# A nanobody against a Litorimonas Rieske protein

The target was a Rieske (2Fe-2S) protein from Litorimonas, possibly a single domain of it, and the binder was a 114-residue nanobody. All structures and binding effects here were predicted by computation, and none was measured.

Target sequence: MGQSFIKAVAFDDLVDRKSACMKLNDWPVLLIYSNEKVFALMNMCSHQNSELEGGRIRRGTIMCPLHGARFKLENGENIGGQYPPVKTFNSRIEDGWVEVEIPDEAYVAEIASASGF

Starting binder: DVQLQESGGGLVQAGGSLRLSCAASGSINSMDYLGWWRQAPGKEREFVARILNGVDILLADSVKGRFTISIDSAENTLALQMNRLKPEDTAVYYCFALGIRYYWGQGTQVTVSS

Computed backbone of the complex, before any changes:
């Protein structure tokens, strides 16, 4: 499966807002500006697939608003290991824009998985 | 696309051992996160063990000292060695991988009788 960088948001806009969410090739993406770095995560908590948008950012983690599960911004891993990691994406700054590396195949929401979460 | 298939489950007496394998249709070494979860009847799926980036191992407290997770690159499999099994280990065990997508296996039943 190939991947391509897609223009997401102006860098200055992200710096001002601290976060932005969008769909890129139907993938639900959450961009976060923290500690002078851009992080790109799937906007879907691995616990019950709720959105991560609006989650509290603290010490390199984002806290899921629904149940408080914390995920590392750098690699998406759940603090404590109880839940699967959140998918992350590579990002870059190109000509004043944040670009995100997104799979060439469009995202398809998985039908209710037997995840048991 | 990657598919995961577990094998090695079955019925075993308490104190016994089983080795689970998870075969992948794509390269298992391309996955950043590989792990095992399990689900007992009427309960939520719970974490058992994972390998991060091929080297960083974490085990649930309930299985530390009894279970070992490993990758067999030659066989392209993720393994879970389960020793000193207890009835509380009875569950369906699921293989999980994260690469470009989330991948779950279909599960293999482990039943530990007293």
């Amino acid at each position: 499966m190939g991947q391509s960088f897609i223009k997401a948001v102006a860098f200055d806009d992200l710096v001002d807002r601290k976060s932005a969410c969008m769909k890129l090739n139907d993938w639900p993406v959450l961009l976060i500006y923290s500690n002078e770095k851009v992080f790109a995560l799937m906007n879907m908590c691995s616990h019950q697939n709720s959105e991560l948008e609006g989650g509290r950012i603290r010490r390199g983690t984002i806290m899921c608003p629904l149940h408080g599960a914390r995920f590392k911004l750098e690699n998406g891993e759940n603090i404590g290991g109880q839940y699967p990691p959140v998918k992350t994406f590579n990002s870059r700054i190109e000509d004043g824009w944040v670009e995100v590396e997104i799979p060439d195949e469009a995202y398809v929401a998985e039908i209710a998985s037997a995840s048991g979460f | 696309d990657v598919q995961l298939q577990e094998s090695g489950g079955g019925l075993v007496q308490a104190g016994g051992s089983l080795r689970l394998s998870c075969a992948a249709s794509g390269s298992i070494n391309s996955m950043d996160y590989l792990g095992w979860w399990r689900q007992a009847p009427g309960k939520e799926r719970e974490f058992v063990a994972r390998i991060l980036n091929g080297v960083d191992i974490l085990l649930a407290d309930s299985v530390k000292g009894r279970f070992t997770i490993s990758i067999d690159s030659a066989e392209n499999t993720l393994a879970l060695q389960m020793n000193r099994l207890k009835p509380e280990d009875t569950a369906v065990y699921y293989c999980f991988a994260l690469g470009i997508r989330y991948y779950w296996g279909q599960g293999t039943q482990v039943t530990v009788s007293s």

Numbering runs sequentially along each chain, not by an antibody scheme. The starting binder lay across the target loop from Gly81 to Lys87. Its Tyr33, Trp37, Phe96, Leu98 and Trp104 gathered around target Pro84 and Pro85, while framework Arg45 met the target's C-terminal tail. Binder Arg50 and Arg101 formed salt bridges with target Glu77 and Glu105, respectively.

## Gly99 to Gln, Ile100 to Tyr, Arg101 to Glu

This triple variant was dropped, with far worse predicted binding. Binder Ile100 had touched target Met1 and Pro103, and Gly99 had grazed Lys87. Glu101 reversed a charge that had paired with target Glu105, possibly causing repulsion, but the variant could not be placed reliably and no edit could be singled out.

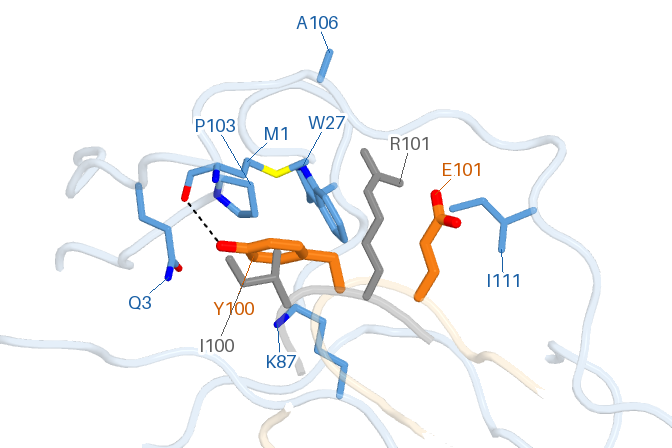
Ile100 to Tyr and Arg101 to Glu are shown near target Met1, Lys87 and Pro103, with old side chains gray, new ones orange and target residues blue. These views use one predicted model apiece and draw its polar contacts as dashes; the text counts only contacts that most of the models share.

## Leu98 to Asp

Leu98 to Asp was expected to lower affinity sharply. This CDR3 leucine had rested against target Pro85 and Lys87, and no dependable pose remained without it. Burying a carboxylate probably cost more than the nearby lysine could repay.

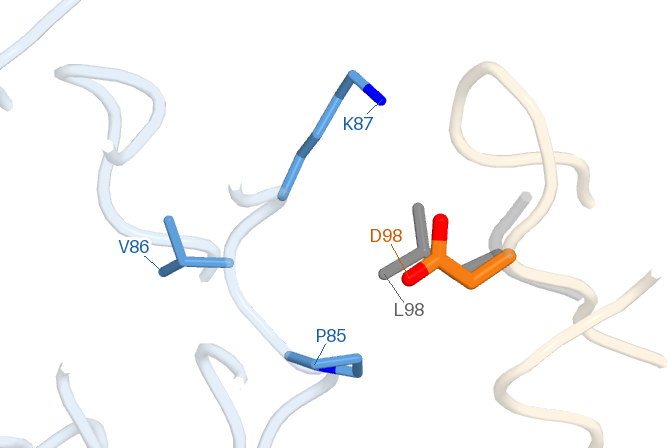
Leu98 to Asp is overlaid on the earlier pose beside target Pro85, Val86 and Lys87.

## Tyr33 to Ser, Leu58 to Tyr, Phe96 to Arg

With these three edits, predicted binding appeared greatly diminished, and the pose became uncertain. Binder Leu58 had only brushed target Gly80 and Gly81, but Tyr33 and Phe96 had both contacted Pro85. Aromatic faces pair well with proline rings, so losing both plausibly hurt.

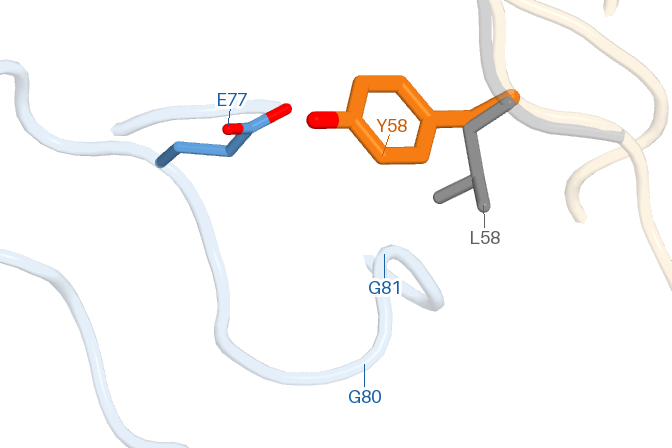
Leu58 to Tyr is overlaid on the earlier pose near target Glu77, Gly80 and Gly81.

## Tyr33 to Asp, Arg50 to Gln, Leu98 to Phe

The binder with these edits fell far below the starting design in predicted binding and had no reliable placement. Two of its contacts with target Pro85 were altered, and the arginine that had paired with Glu77 was gone. Their separate costs were unknown.

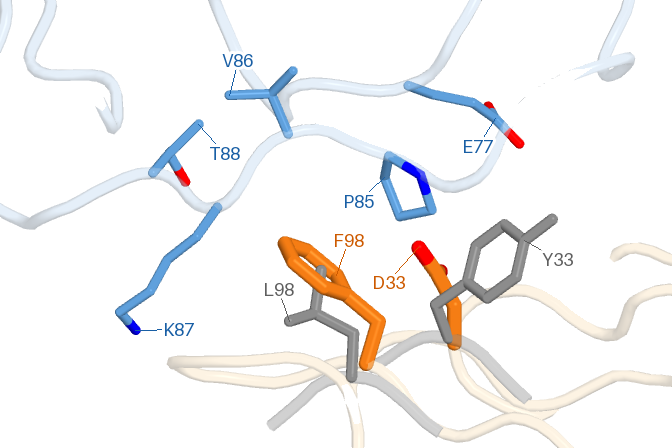
Leu98 to Phe and Tyr33 to Asp are overlaid on the earlier pose by target Glu77, Pro85 and Lys87.

## Phe96 to Ala

The Phe96 to Ala variant was rejected, being predicted to bind far worse. The binder's ring had covered target Pro84 and Pro85, which a methyl group presumably could not do, and no convincing complex emerged.

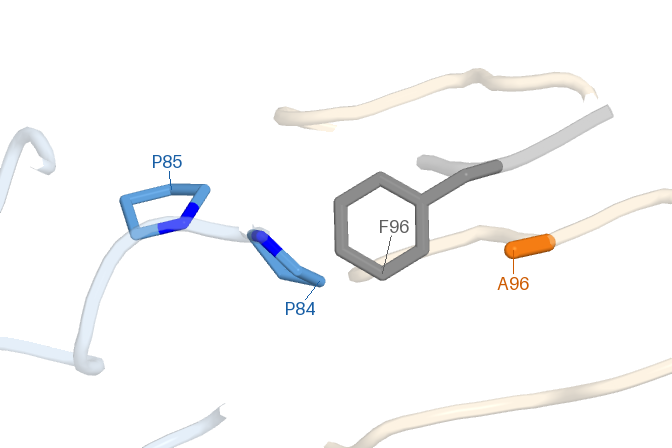
Phe96 to Ala is shown beside target Pro84 and Pro85.

## Tyr33 to Trp, Ile100 to Trp

Together these edits were expected to raise affinity, and the variant became the best design so far. In CDR1, Trp33 kept the contact with target Pro85 and added a hydrogen bond to Glu77. In CDR3, Trp100 extended beyond target Met1 and Pro103 to Gln3, Trp27, Lys87 and Phe89, suggesting room that isoleucine had left unfilled. Binder Asp32 also gained a salt bridge with target Lys87, though a few contacts elsewhere lapsed. The tryptophans were carried forward as a pair.

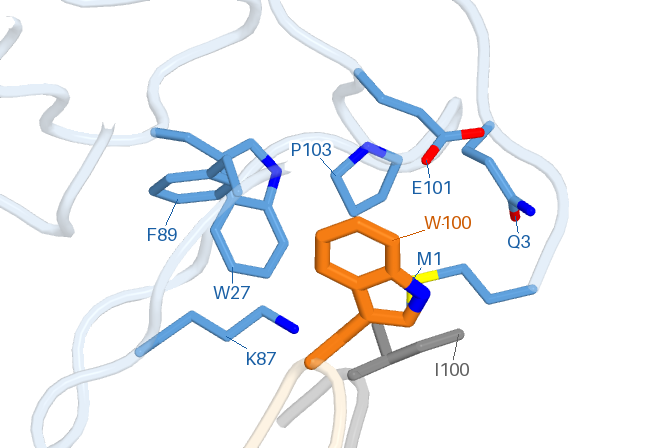
Ile100 to Trp is shown among target Met1, Gln3, Trp27, Lys87, Phe89 and Pro103.

## Tyr102 to Asn

With Tyr102 to Asn, modelled binding appeared much weaker. In the best design so far, this tyrosine had lain along target Glu110, Ser113 and Ala114 and hydrogen-bonded to the nearby backbone. Asparagine, which gave no trustworthy pose, probably offered too little reach and surface.

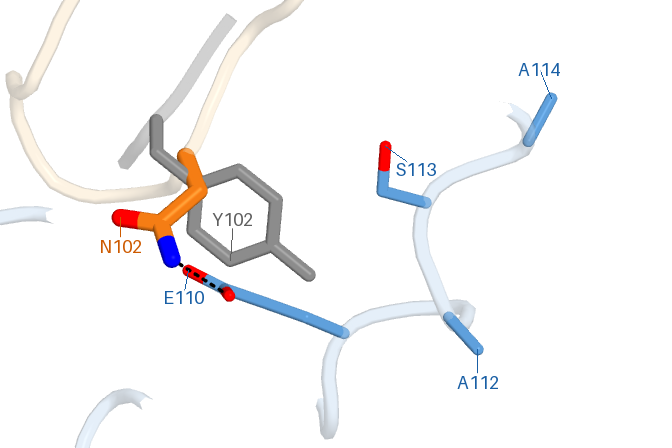
Tyr102 to Asn is shown near target Glu110, Ala112, Ser113 and Ala114.

## Asp32 to Arg, Leu58 to Ile

The binder with both edits was predicted to trail the best design so far by a wide margin, and its position was unresolved. Leu58 had scarcely met target Glu77, whereas Asp32 had paired with Lys87. Placing a positive charge by that lysine was the likelier cause.

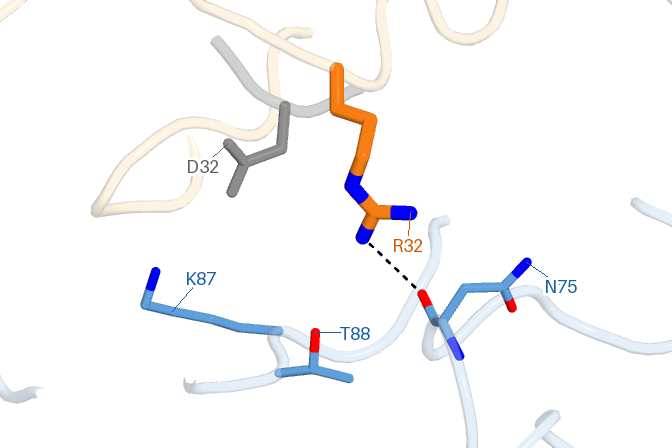
Asp32 to Arg is shown near target Asn75, Lys87 and Thr88.

## Leu52 to Tyr, Phe96 to Ile

This double variant was discarded for far poorer predicted binding and gave no credible pose. Binder Leu52 had only skimmed target Asn75. Isoleucine kept position 96 hydrophobic but removed the flat face against the target prolines, which may have mattered more.

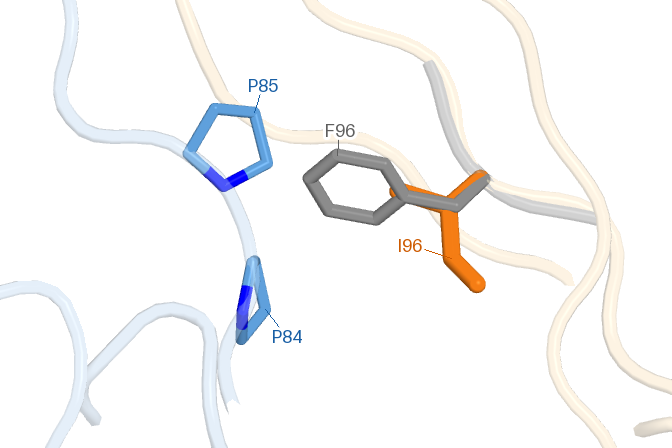
Phe96 to Ile is overlaid on the earlier pose beside target Pro84 and Pro85.

## Leu98 to Phe, Tyr102 to Pro

These edits were expected to cut affinity severely. Binder Leu98 had touched target Pro85, and Tyr102 had bonded to the backbone of Ala112 and Ser113. Phenylalanine added bulk while proline removed an aromatic ring and constrained CDR3, and either could explain the lack of a settled pose.

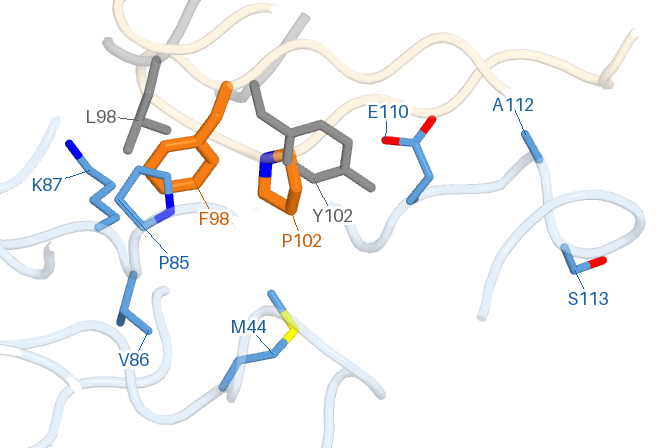
Tyr102 to Pro and Leu98 to Phe are shown near target Pro85, Lys87, Ala112 and Ser113.

## Leu98 to Ile

With Leu98 to Ile, computed binding appeared drastically reduced, and the binder could not be positioned with confidence. Isoleucine matches leucine in size but branches nearer the backbone, so the fit against target Pro85 apparently depended on shape as well as hydrophobicity.

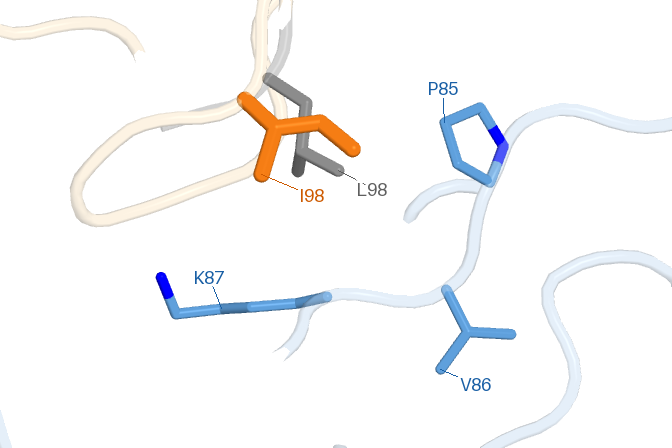
Leu98 to Ile is shown beside target Pro85, Val86 and Lys87.

## Arg50 to Tyr, Leu52 to Phe, Tyr102 to Trp

The binder with these edits was predicted to outbind the best design so far and replaced it. In CDR2, position 50 traded its salt bridge with target Glu77 for contact with Pro85, and Phe52 settled against Asn75. Trp102 reached target Met44, Ser46, Ala114 and Ser115 and hydrogen-bonded to the Pro85 backbone. Binder Trp33 moved its hydrogen bond from target Glu77 to the Asn75 backbone. Broader aromatic contact plausibly outweighed the lost charge pair, though no edit was isolated.

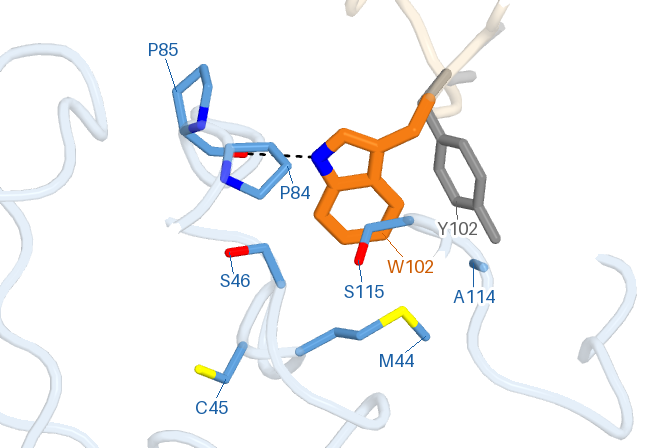
Tyr102 to Trp is shown among target Met44, Ser46, Pro85, Ala114 and Ser115.

## Tyr50 to Trp

The Tyr50 to Trp variant was set aside, with much worse predicted binding. Both rings touched target Pro85, but binder Gly99 lost its backbone hydrogen bond to Lys87. The larger ring may have nudged the binder, although the contacts did not fully explain so large a loss.

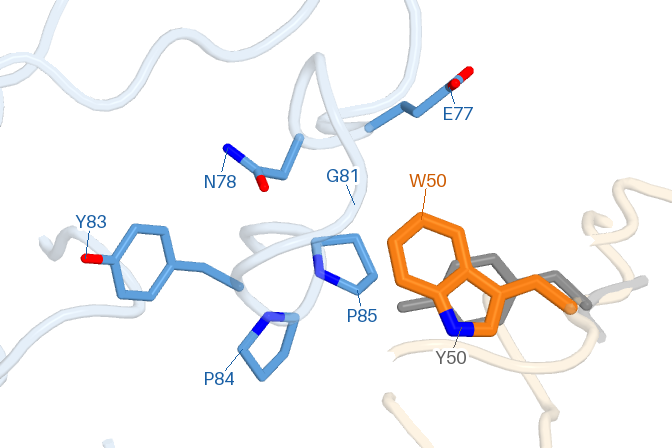
Tyr50 to Trp is shown near target Glu77, Tyr83, Pro84 and Pro85.

## Gly99 to Tyr

Gly99 to Tyr was expected to lower affinity. The binder's glycine had made a backbone hydrogen bond to target Lys87, whereas tyrosine only brushed Met1 and Lys87. Glycine probably allowed a loop shape that a bulky residue disfavored.

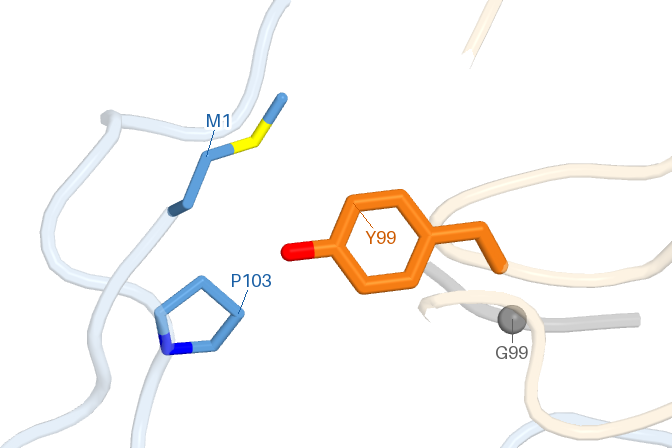
Gly99 to Tyr is shown near target Met1 and Pro103.

## Arg101 to Tyr

With Arg101 to Tyr, predicted binding appeared enhanced, making this the best design so far. The arginine had by then paired with target Glu110. Tyrosine instead nestled against target Trp27, Tyr107, Ile111 and Ala112 and hydrogen-bonded to the Val108 backbone. A ring with a polar tip evidently suited this largely nonpolar patch better than a charge did.

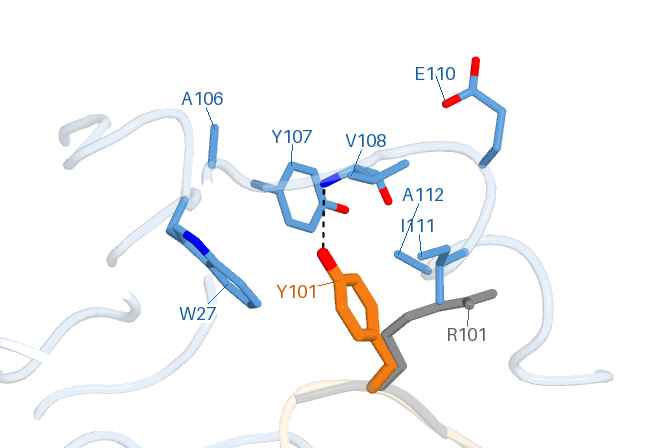
Arg101 to Tyr is shown among target Trp27, Tyr107, Val108, Glu110 and Ile111.

## Tyr50 to Gln, Leu58 to Tyr

The binder with this pair roughly matched the best design so far in predicted binding and was not adopted. Gln50 nearly lost touch with target Pro85, while Tyr58 gained a hydrogen bond to Asn75 and closer contact with Glu77. The effects may have cancelled.

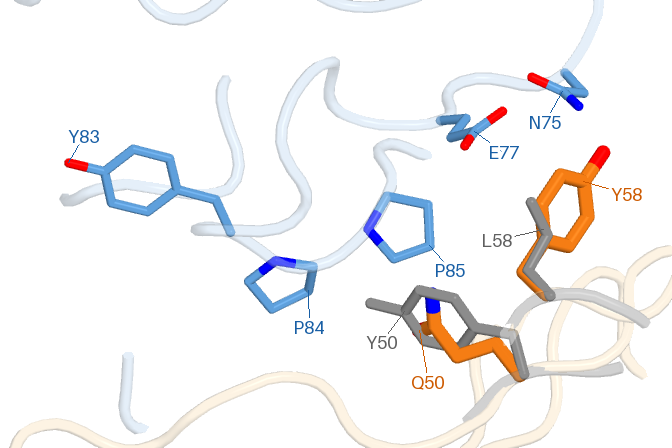
Tyr50 to Gln and Leu58 to Tyr are shown near target Asn75, Glu77 and Pro85.

## Leu58 to Tyr, Trp100 to Val

This variant was dropped as a far weaker predicted binder. Tyr58 again met target Glu77, but Val100 retained only Met1 and Trp27 from the tryptophan's broad site. Since Tyr58 had been tolerated alongside Gln50, valine was the likelier culprit.

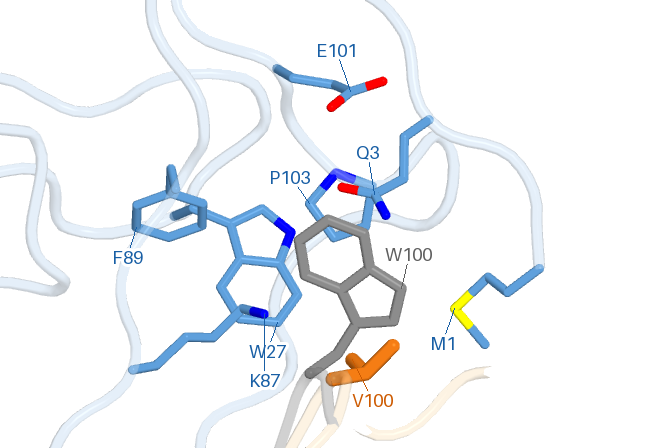
Trp100 to Val is shown among target Met1, Trp27, Lys87, Phe89 and Pro103.

## Trp33 to Tyr, Trp100 to Val, Trp102 to Ser

These edits were expected to lower affinity greatly. Tyr33 lost target Asn75 and Glu77, Val100 covered less of its site, and Ser102 merely grazed Ser113. Binder Asp32 also lost its salt bridge. New hydrogen bonds elsewhere apparently could not make up for the lost contact.

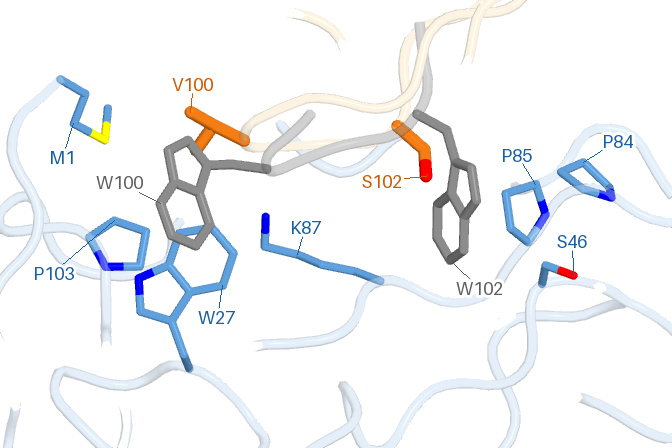
Trp100 to Val and Trp102 to Ser are shown near target Trp27, Ser46, Pro85 and Lys87.

## Phe52 to Trp, Leu98 to Phe

With both edits, modelled binding appeared much diminished. Trp52 still touched target Asn75, and Phe98 still touched Pro85, Val86 and Lys87. However, binder Trp33 and Gly99 lost their hydrogen bonds to the target, suggesting that extra bulk displaced neighboring residues.

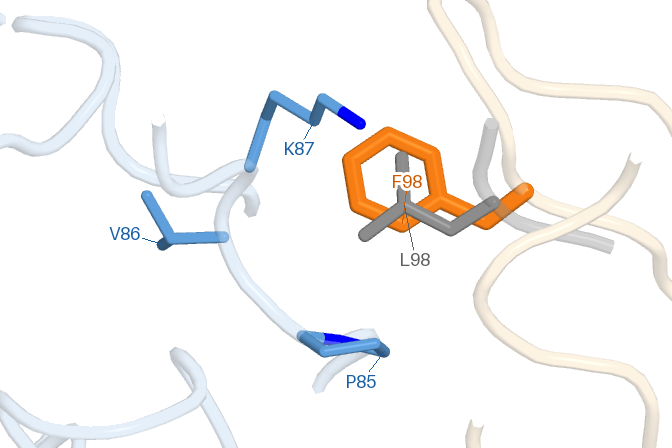
Leu98 to Phe is shown beside target Pro85, Val86 and Lys87.

## The final design and what the target favors

The best design overall carried Tyr33 to Trp, Arg50 to Tyr, Leu52 to Phe, Ile100 to Trp, Arg101 to Tyr and Tyr102 to Trp. It was predicted to bind far better than the start, with a confidently modelled interface.

Final binder: DVQLQESGGGLVQAGGSLRLSCAASGSINSMDWLGWWRQAPGKEREFVAYIFNGVDILLADSVKGRFTISIDSAENTLALQMNRLKPEDTAVYYCFALGWYWYWGQGTQVTVSS

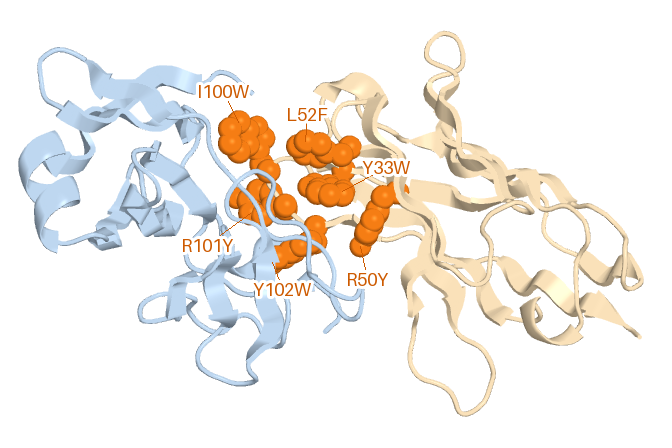
The final complex is shown with the target pale blue, the binder pale orange and the changed side chains as orange spheres.

The predictions favored aromatic cover around target Pro84 and Pro85, supplied by binder Trp33, Trp37, Tyr50, Phe96 and Trp104, with Phe52 against neighboring Asn75. They also favored large rings in CDR3: Trp100 between target Trp27 and Phe89, Tyr101 by Tyr107 and Ile111, and Trp102 by Met44 and the Pro85 backbone. Around target Lys87, the preferred binder residues were an acidic Asp32, a closely fitting Leu98 and a flexible Gly99.

The predictions disfavored shrinking the rings at binder positions 96, 100 and 102, substituting Leu98 even conservatively, and adding bulk at 99 or tryptophan at 50. Larger side chains appeared to help where they reached new target surface while preserving the hydrogen bonds to the target's central loop.